The starting design, a nanobody of 126 residues, had no reliably predicted position on its target, a Rap1a immunity protein domain-containing protein. Structures and outcomes alike were computed here, so each verdict came from a prediction and not from a laboratory measurement.

Target sequence: MSIARGAPAAAEKRDWIFSGFELIEALEGRSGDEMSGEVGRIVSNARAIAYIAGVADAASGARWCGAGNVLPHELVDRVYTYLRTLASDRLKGSASSLVVEGLAEAFPCRAN

Starting nanobody: EVQLVESGGGVVQPGGSLRLSCAASGFTLYGSFMYWYRQAAGIERELIASIRIGGRTDYVDSVKGRFTISRDNSENTMYLQMNSLRAEDTGLYYCAKQSDAVLLAPSGDLDDLLVWGQGTLVTVSS

Folding the sequences together gives this model.
């Protein structure tokens, strides 16, 4: 029995954790834990920031450059701004590839 | 290092206005959740306004329509415009920022999740 049987999207298999939409929602403090109030909003945002930091670390030196000279919240600001420029159909895809695109645009690697 | 410096507090008559400023360094305001709290004598700090990534704002009911939170990214400064001030608005006003430490050691305690300024005193008296 395939794990795709009875899944929420019968025609789609998803092997990534966040869509672009979901990352935007997390950054904006939207969580499923509304009972925690502002704590829940802060934790939602922090999880999104940690996600972006992890992607940035993995892609550093290859897809974007300037690690060590850029503050974490500068990365988040540039990624969030980039995501907000994208059409809805782009935001349905994997957040990690979109994060890399935003970082590469904001902090490109220079050729020698 | 993160620093938050409030200013603009003072003494004002009921019905008057004040504009508080929160000058930030060591981070970009636009990428962070930012807050205004106030503390009256003998009472715990009360969240009164927030501005989140993307500019979404929220207010406690007692200040809705009277207080406006805003920010100026070019000056890395957050503001609280306070109109129609009342005696119960008297207190020490703090700006606060989501702490970077939450990424390393998440906590359910809000005081551990925020970085605070020193506060600016607002006194509303006739």
């Amino acid at each position: 029995m395939s794990i795709a049987r009875g899944a929420p999207a019968a025609a789609e298999k998803r092997d990534w954790i966040f869509s672009g939409f979901e990352l935007i929602e997390a950054l904006e403090g939207r969580s499923g834990d509304e009972m925690s109030g502002e704590v829940g909003r802060i934790v939602s945002n922090a999880r999104a920031i940690a996600y972006i930091a992890g992607v940035a670390d993995a892609a550093s030196g290859a897809r974007w450059c300037g690690a060590g000279n850029v503050l974490p919240h500068e990365l988040v600001d540039r990624v969030y701004t980039y995501l907000r420029t994208l059409a809805s159909d782009r935001l349905k895809g994997s957040a990690s590839s979109l994060v890399v695109e935003g970082l590469a645009e904001a902090f490109p690697c220079r050729a020698n | 290092e993160v620093q938050l410096v409030e200013s603009g507090g003072g003494v004002v008559q009921p019905g008057g206005s004040l504009r508080l400023s929160c000058a930030a360094s060591g981070f970009t305001l636009y990428g962070s959740f930012m807050y205004w709290y106030r503390q009256a004598a003998g009472i715990e700090r009360e969240l009164i306004a927030s501005i989140r990534i993307g500019g979404r704002t929220d207010y406690v009911d007692s200040v809705k329509g009277r207080f406006t939170i805003s920010r100026d990214n070019s000056e890395n400064t957050m503001y609280l415009q306070m109109n129609s001030l009342r005696a119960e608005d008297t207190g020490l006003y703090y700006c606060a920022k989501q702490s970077d430490a939450v990424l390393l050691a998440p906590s359910g305690d809000l005081d551990d999740l925020l970085v605070w300024g020193q506060g600016t005193l607002v006194t509303v008296s006739s």

Residues are numbered sequentially along each chain, not by an antibody scheme. Each trial was built on and compared with the reference, meaning the best design up to that point.

## Trial 1: Positions 30, 33 and 98

Changing Y to R at position 30, F to W at position 33 and Q to E at position 98 gave a variant that scored below the starting design. Neither had a dependable pose, so contacts could not explain the effect of these CDR1 and CDR3 substitutions.

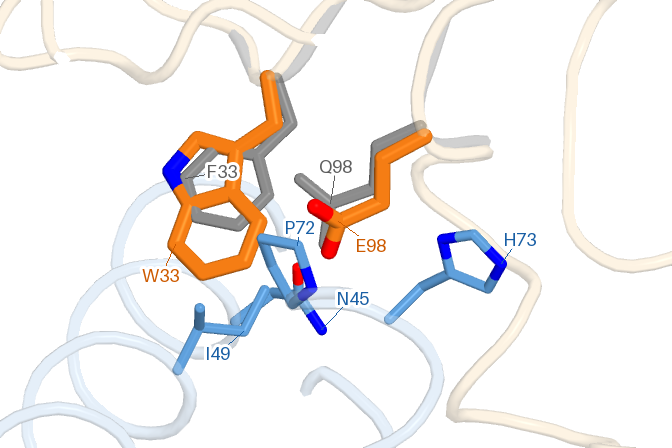
F to W at position 33 and Q to E at position 98, with the old binder laid onto the new pose: old side chains gray, new ones orange, and target N45, I49, P72 and H73 blue. Throughout, dashed lines are the polar contacts of just the one model drawn; the text counts only contacts that most of the models share.

## Trial 2: Position 54

G to F at position 54, in CDR2, had a negative predicted effect. A bulky ring replaced a flexible glycine, but the nanobody's placement remained too uncertain to interpret.

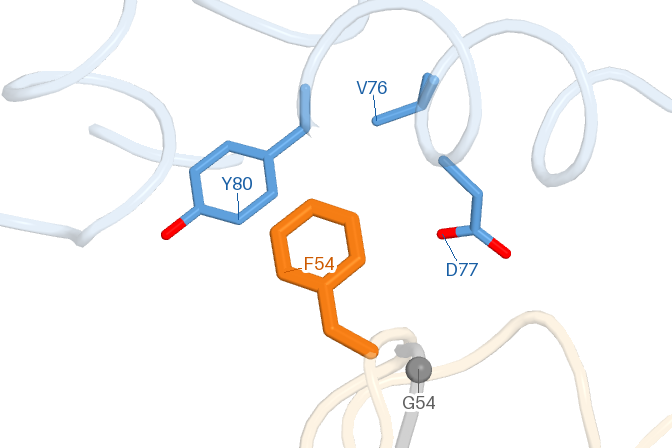
G to F at position 54 with target V76, D77 and Y80, the old binder laid onto the new pose.

## Trial 3: Position 28

With T to N at position 28, the design scored below the reference. This polar exchange in CDR1 also left the pose unresolved, and the starting design stayed the reference.

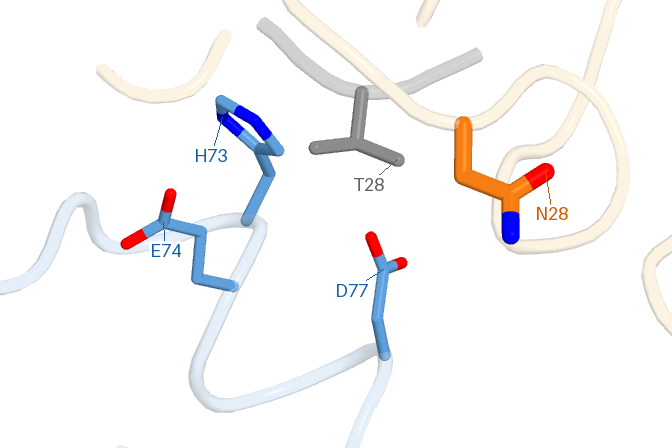
T to N at position 28 with target H73, E74 and D77.

## Trial 4: Position 108

G to L at position 108, in CDR3, scored above the reference and was carried forward. The nanobody now had a credible pose, with the leucine resting against target M35. A hydrophobic side chain where there had been none may have given the loop a foothold.

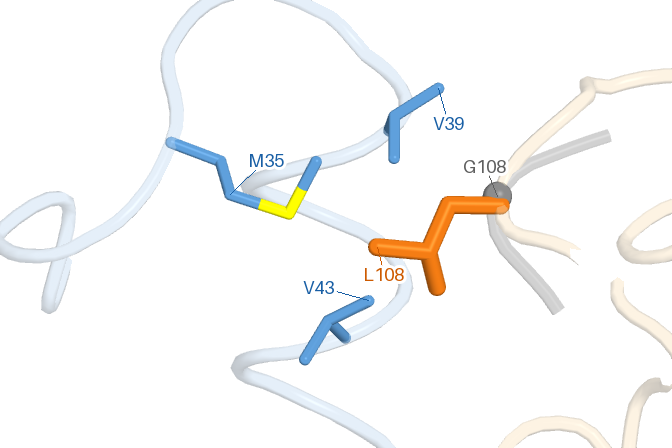
G to L at position 108 with target M35, V39 and V43.

## Trial 5: Positions 52, 98 and 106

For R to Y at position 52, Q to V at position 98 and P to G at position 106, the predicted effect was strongly positive, and all three were kept. Binder R52 had formed a salt bridge with target E38 but lay close to the like charge of target R41. The uncharged tyrosine instead lay against target E28, G29 and N45. Binder Q98 had touched target I42 and hydrogen-bonded to N45, whereas valine met the nonpolar A46 and I49. Position 106 made no consistent contact either way.

The nanobody shifted, bringing its F27 and T28 to target H73 and its F33 to target L27, while its Y35 left target E38. Less repulsion and better hydrophobic matching were plausible reasons, though this trial could not divide the credit.

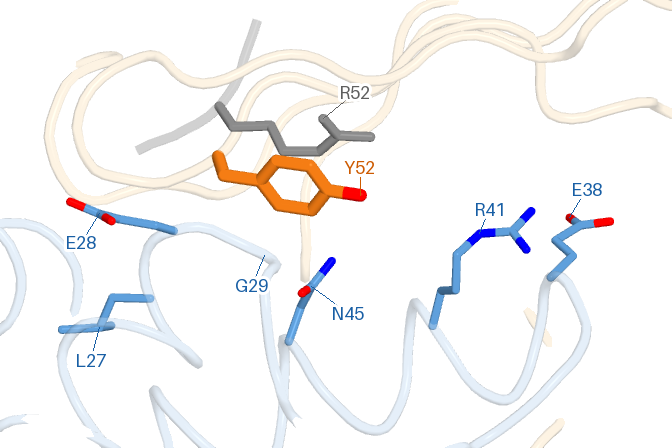
R to Y at position 52 with target L27, E28, G29, E38, R41 and N45.

## Trial 6: Position 31

G to L at position 31, in CDR1, scored far below the reference. The glycine had only grazed target H73, V76 and D77. Leucine pressed against D77 and the pose moved, separating binder F27 and T28 from target H73, and binder F33 from target L27. There was probably too little room here for a large side chain.

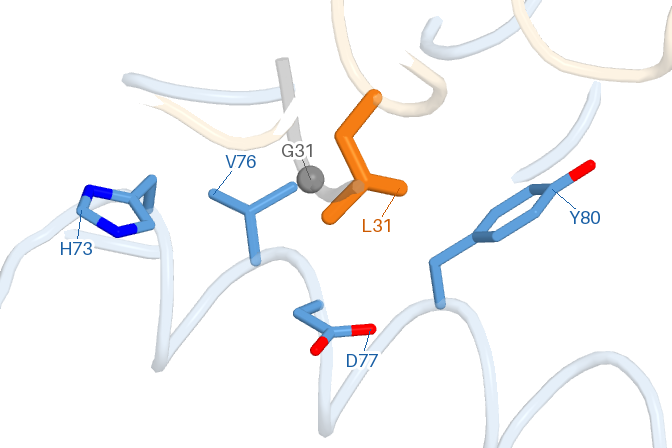
G to L at position 31 with target H73, V76, D77 and Y80.

## Trial 7: Position 30

On its own, Y to R at position 30 had a positive predicted effect and joined the reference. Tyrosine had made only glancing contact with target H73 and D77. Arginine lay against D77 and formed a salt bridge with it, a charge pairing that likely explained the gain. The same substitution had been part of the lower-scoring variant in trial 1, but with two other changes and no settled pose.

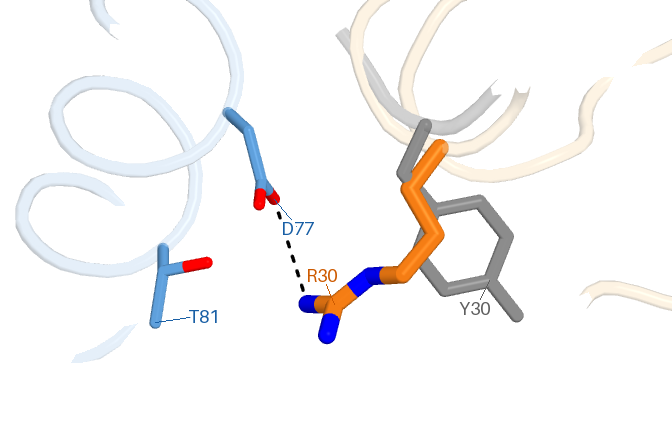
Y to R at position 30 with target D77 and T81.

## Trial 8: Position 33

The variant with F to Q at position 33 scored far below the reference. The ring had spanned target L27, N45 and I49, while glutamine touched only N45, adding a hydrogen bond to it. Binder Y35 and Y52 lost interactions with N45, and binder I53 lost its backbone hydrogen bond with target L27. One new polar bond apparently could not replace a ring that covered two hydrophobic residues.

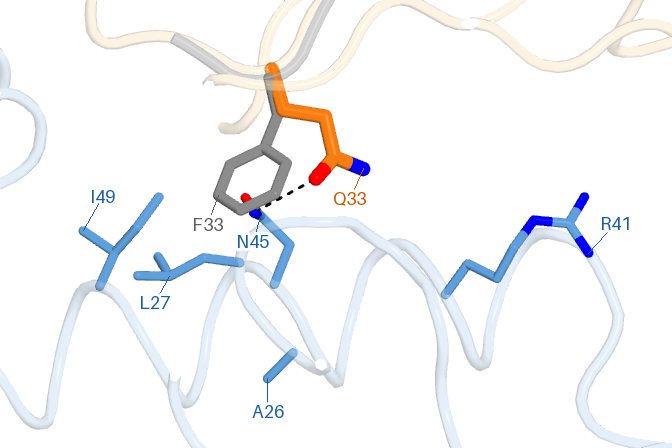
F to Q at position 33 with target A26, L27, R41, N45 and I49.

## Trial 9: Positions 30, 32 and 110

Together, R to F at position 30, S to L at position 32 and L to H at position 110 had a large negative predicted effect. The salt bridge to target D77 disappeared, and in a shifted pose both new CDR1 side chains settled on target I49. Binder position 110 moved from target I42 to V39, and binder F33 left target L27 and I49. The added hydrophobic residues may have drawn CDR1 out of place, although no substitution was isolated.

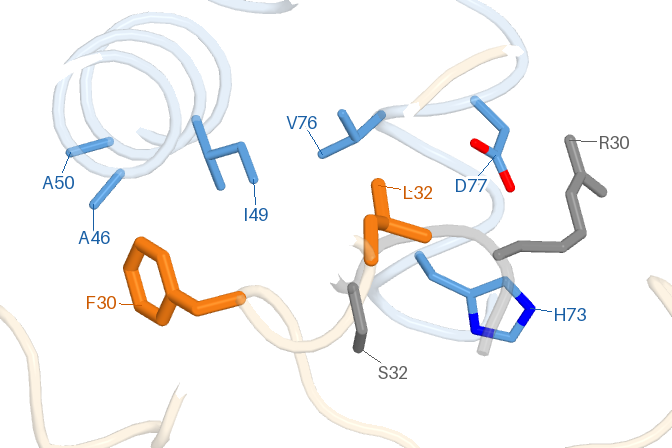
R to F at position 30 and S to L at position 32 with target I49, H73, D77 and neighbors, the old binder laid onto the new pose.

## Trial 10: Positions 100, 108 and 113

D to V at position 100, L to Y at position 108 and L to V at position 113 put the score far below the reference. Binder D100 had touched target P72 and hydrogen-bonded to both the backbone and side chain of H73. Binder L113 had leaned on target I42, and binder L108 had skimmed target V39 and V43. The variant had no trustworthy pose. Valine's side chain cannot form hydrogen bonds, which made position 100 a reasonable but unproven suspect.

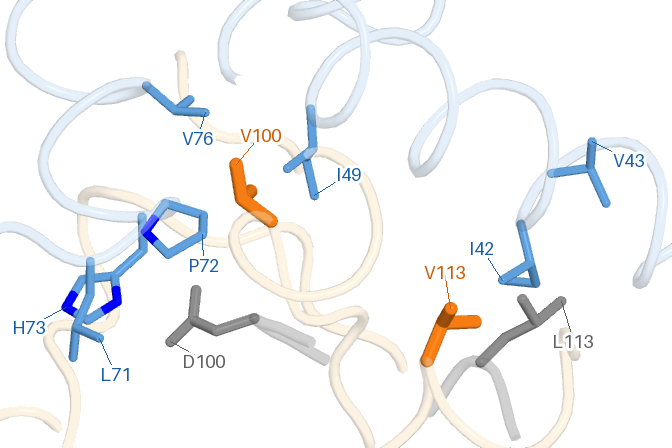
D to V at position 100 and L to V at position 113 with target I42, P72, H73 and neighbors, the variant laid onto the earlier design's pose.

## Trial 11: Positions 31, 54 and 108

The predicted effect of G to H at position 31, G to Y at position 54 and L to I at position 108 was strongly negative. Histidine met target H73 and hydrogen-bonded to D77, tyrosine reached target E28 and Y80, and isoleucine brushed target V39. Yet the nanobody moved, losing the bond from its T28 to target H73 and the packing of its R30 and F33 against target D77 and L27, respectively. As in trial 6, local gains seemed to come at the expense of the wider fit.

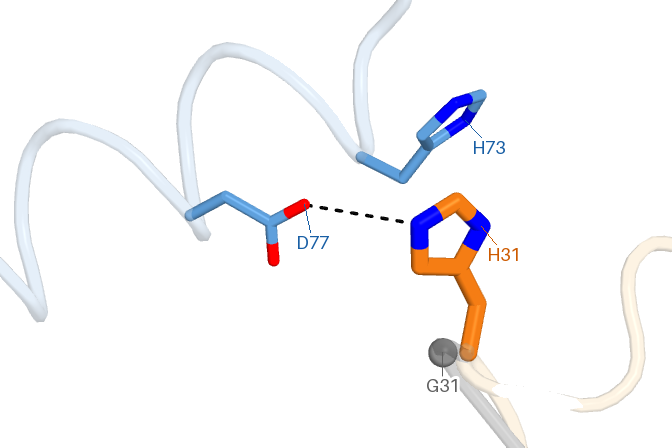
G to H at position 31 with target H73 and D77, the old binder laid onto the new pose.

## Trial 12: Positions 35, 54 and 103

A variant combining Y to F at position 35, G to N at position 54 and L to F at position 103 scored far below the reference. Binder F35 still touched target I42 but lacked the hydrogen bond to N45. Asparagine reached target E28 and Y80, while binder position 103 lost contact with target A50. Binder F33 also traded target L27 and I49 for R41. Any of the three substitutions could have contributed.

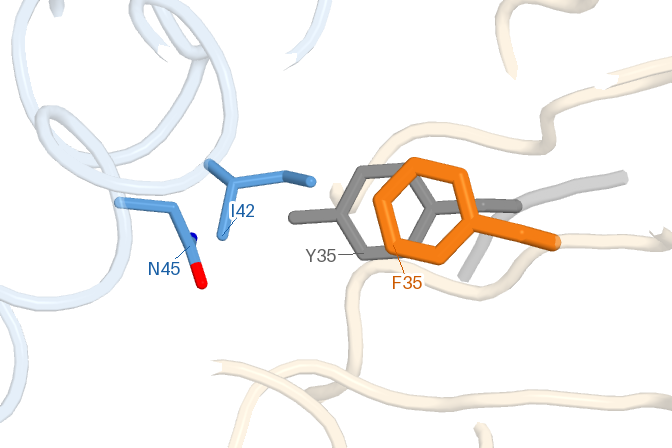
Y to F at position 35 with target I42 and N45.

## Trial 13: Position 33

F to Y at position 33 had a large negative predicted effect. Tyrosine kept the contacts with target L27, N45 and I49 and added a hydrogen bond to the L27 backbone. Elsewhere, packing was lost between binder R30 and target D77, and between binder V98 and target A46. Accommodating the hydroxyl may have disturbed the fit, but the contacts did not fully explain so large a drop.

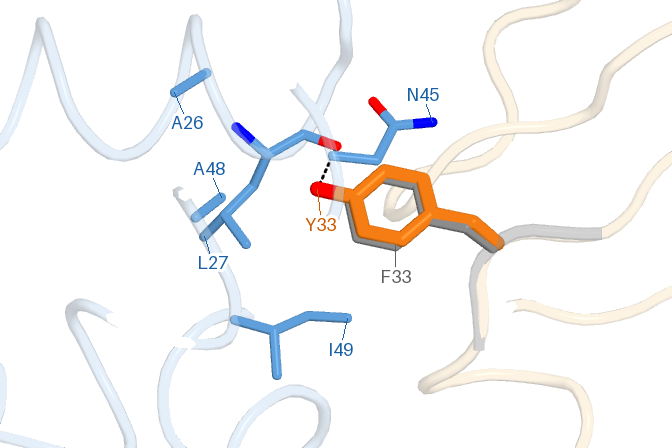
F to Y at position 33 with target A26, L27, N45, A48 and I49.

## Trial 14: Position 52

Y to R at position 52 scored far below the reference. This reversal of one substitution from trial 5 gave up target E28, G29 and N45 and placed arginine against the positively charged target R41. Binder Y35 switched its hydrogen bond from target N45 to E38, and binder I53 lost its backbone bond with target L27. Lost ring packing and charge repulsion probably both mattered.

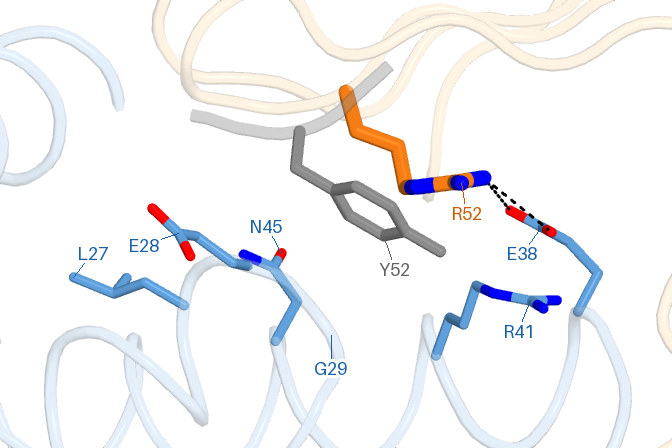
Y to R at position 52 with target L27, E28, G29, E38, R41 and N45.

## Trial 15: Positions 28, 35 and 54

With T to V at position 28, Y to G at position 35 and G to A at position 54, the predicted effect was sharply negative. Binder position 28 lost its backbone bond to target H73, and position 35 no longer reached target I42 or N45. Alanine touched target Y80, but the pose changed and binder F33 left all three of its former partners. Removing the tyrosine ring was a plausible cause, though it was not tested alone.

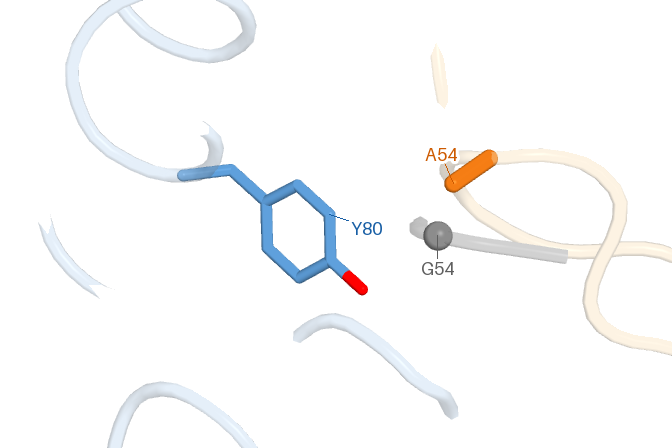
G to A at position 54 with target Y80.

## Trial 16: Positions 54, 103 and 104

G to R at position 54, L to F at position 103 and L to V at position 104 together scored far below the reference. Beforehand, binder G54 had lightly touched target Y80, binder L103 had rested on target A50, and binder L104 had no regular partner. The variant could not be placed reliably, leaving the cause open.

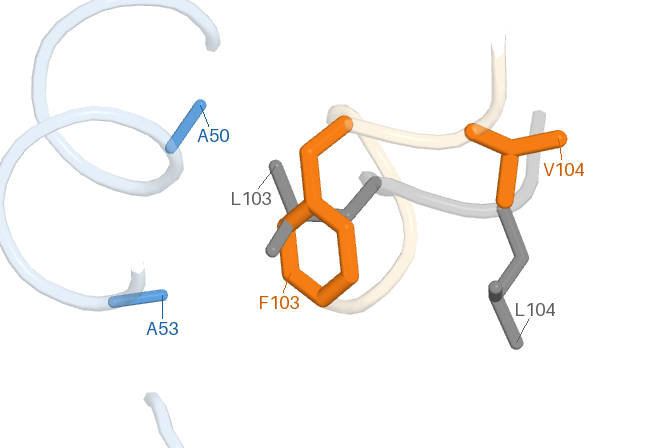
L to F at position 103 and L to V at position 104 with target A50 and A53.

## Trial 17: Position 35

Made alone, Y to F at position 35 had a strongly negative predicted effect. The ring stayed on target I42, but the hydrogen bond to target N45 went with the hydroxyl. Binder F33 also lost target I49, and binder Y52 lost target E28 and G29, suggesting that this bond helped align the neighboring rings. This substitution could by itself have accounted for the outcome of trial 12.

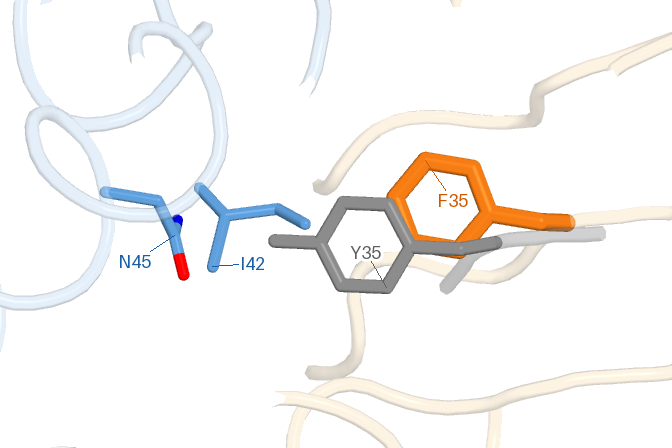
Y to F at position 35 with target I42 and N45.

## The overall best design

The variant from trial 7 ranked highest, scoring far above the start with a confidently predicted interface. It carried R30, Y52, V98, G106 and L108.

Its sequence: EVQLVESGGGVVQPGGSLRLSCAASGFTLRGSFMYWYRQAAGIERELIASIYIGGRTDYVDSVKGRFTISRDNSENTMYLQMNSLRAEDTGLYYCAKVSDAVLLAGSLDLDDLLVWGQGTLVTVSS

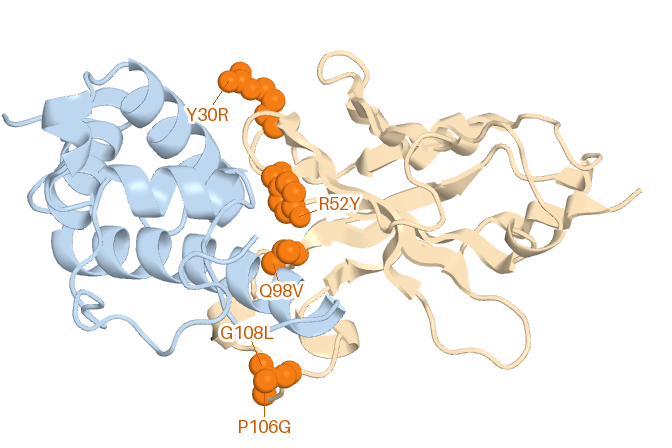
The whole final complex, with the target pale blue, the binder pale orange and the side chains that differ from the start as orange spheres.

## What this target wants

The predictions favored three binder rings around target N45: phenylalanine at 33, also covering target L27 and I49; tyrosine at 35, supplying a hydrogen bond; and tyrosine at 52, reaching target E28 and G29. They also favored arginine at binder position 30, opposite target D77.

Other features of the best model were not tested singly in that pose. Binder F27, D100 and the T28 backbone held target H73, and binder I53 paired backbones with target L27. Aliphatic CDR3 residues covered a nonpolar helical face, with binder V98, V102 and L103 over target A46, I49 and A50, and binder L110, L113 and L114 around target I42.

In the binder, the predictions disfavored polar groups at 33, loss of the hydroxyl at 35, arginine at 52 and bulk at 31. Glycine also looked safest at 54, though most replacements there came with other substitutions. Overall, they favored preserving this network over adding a local contact that disturbed it.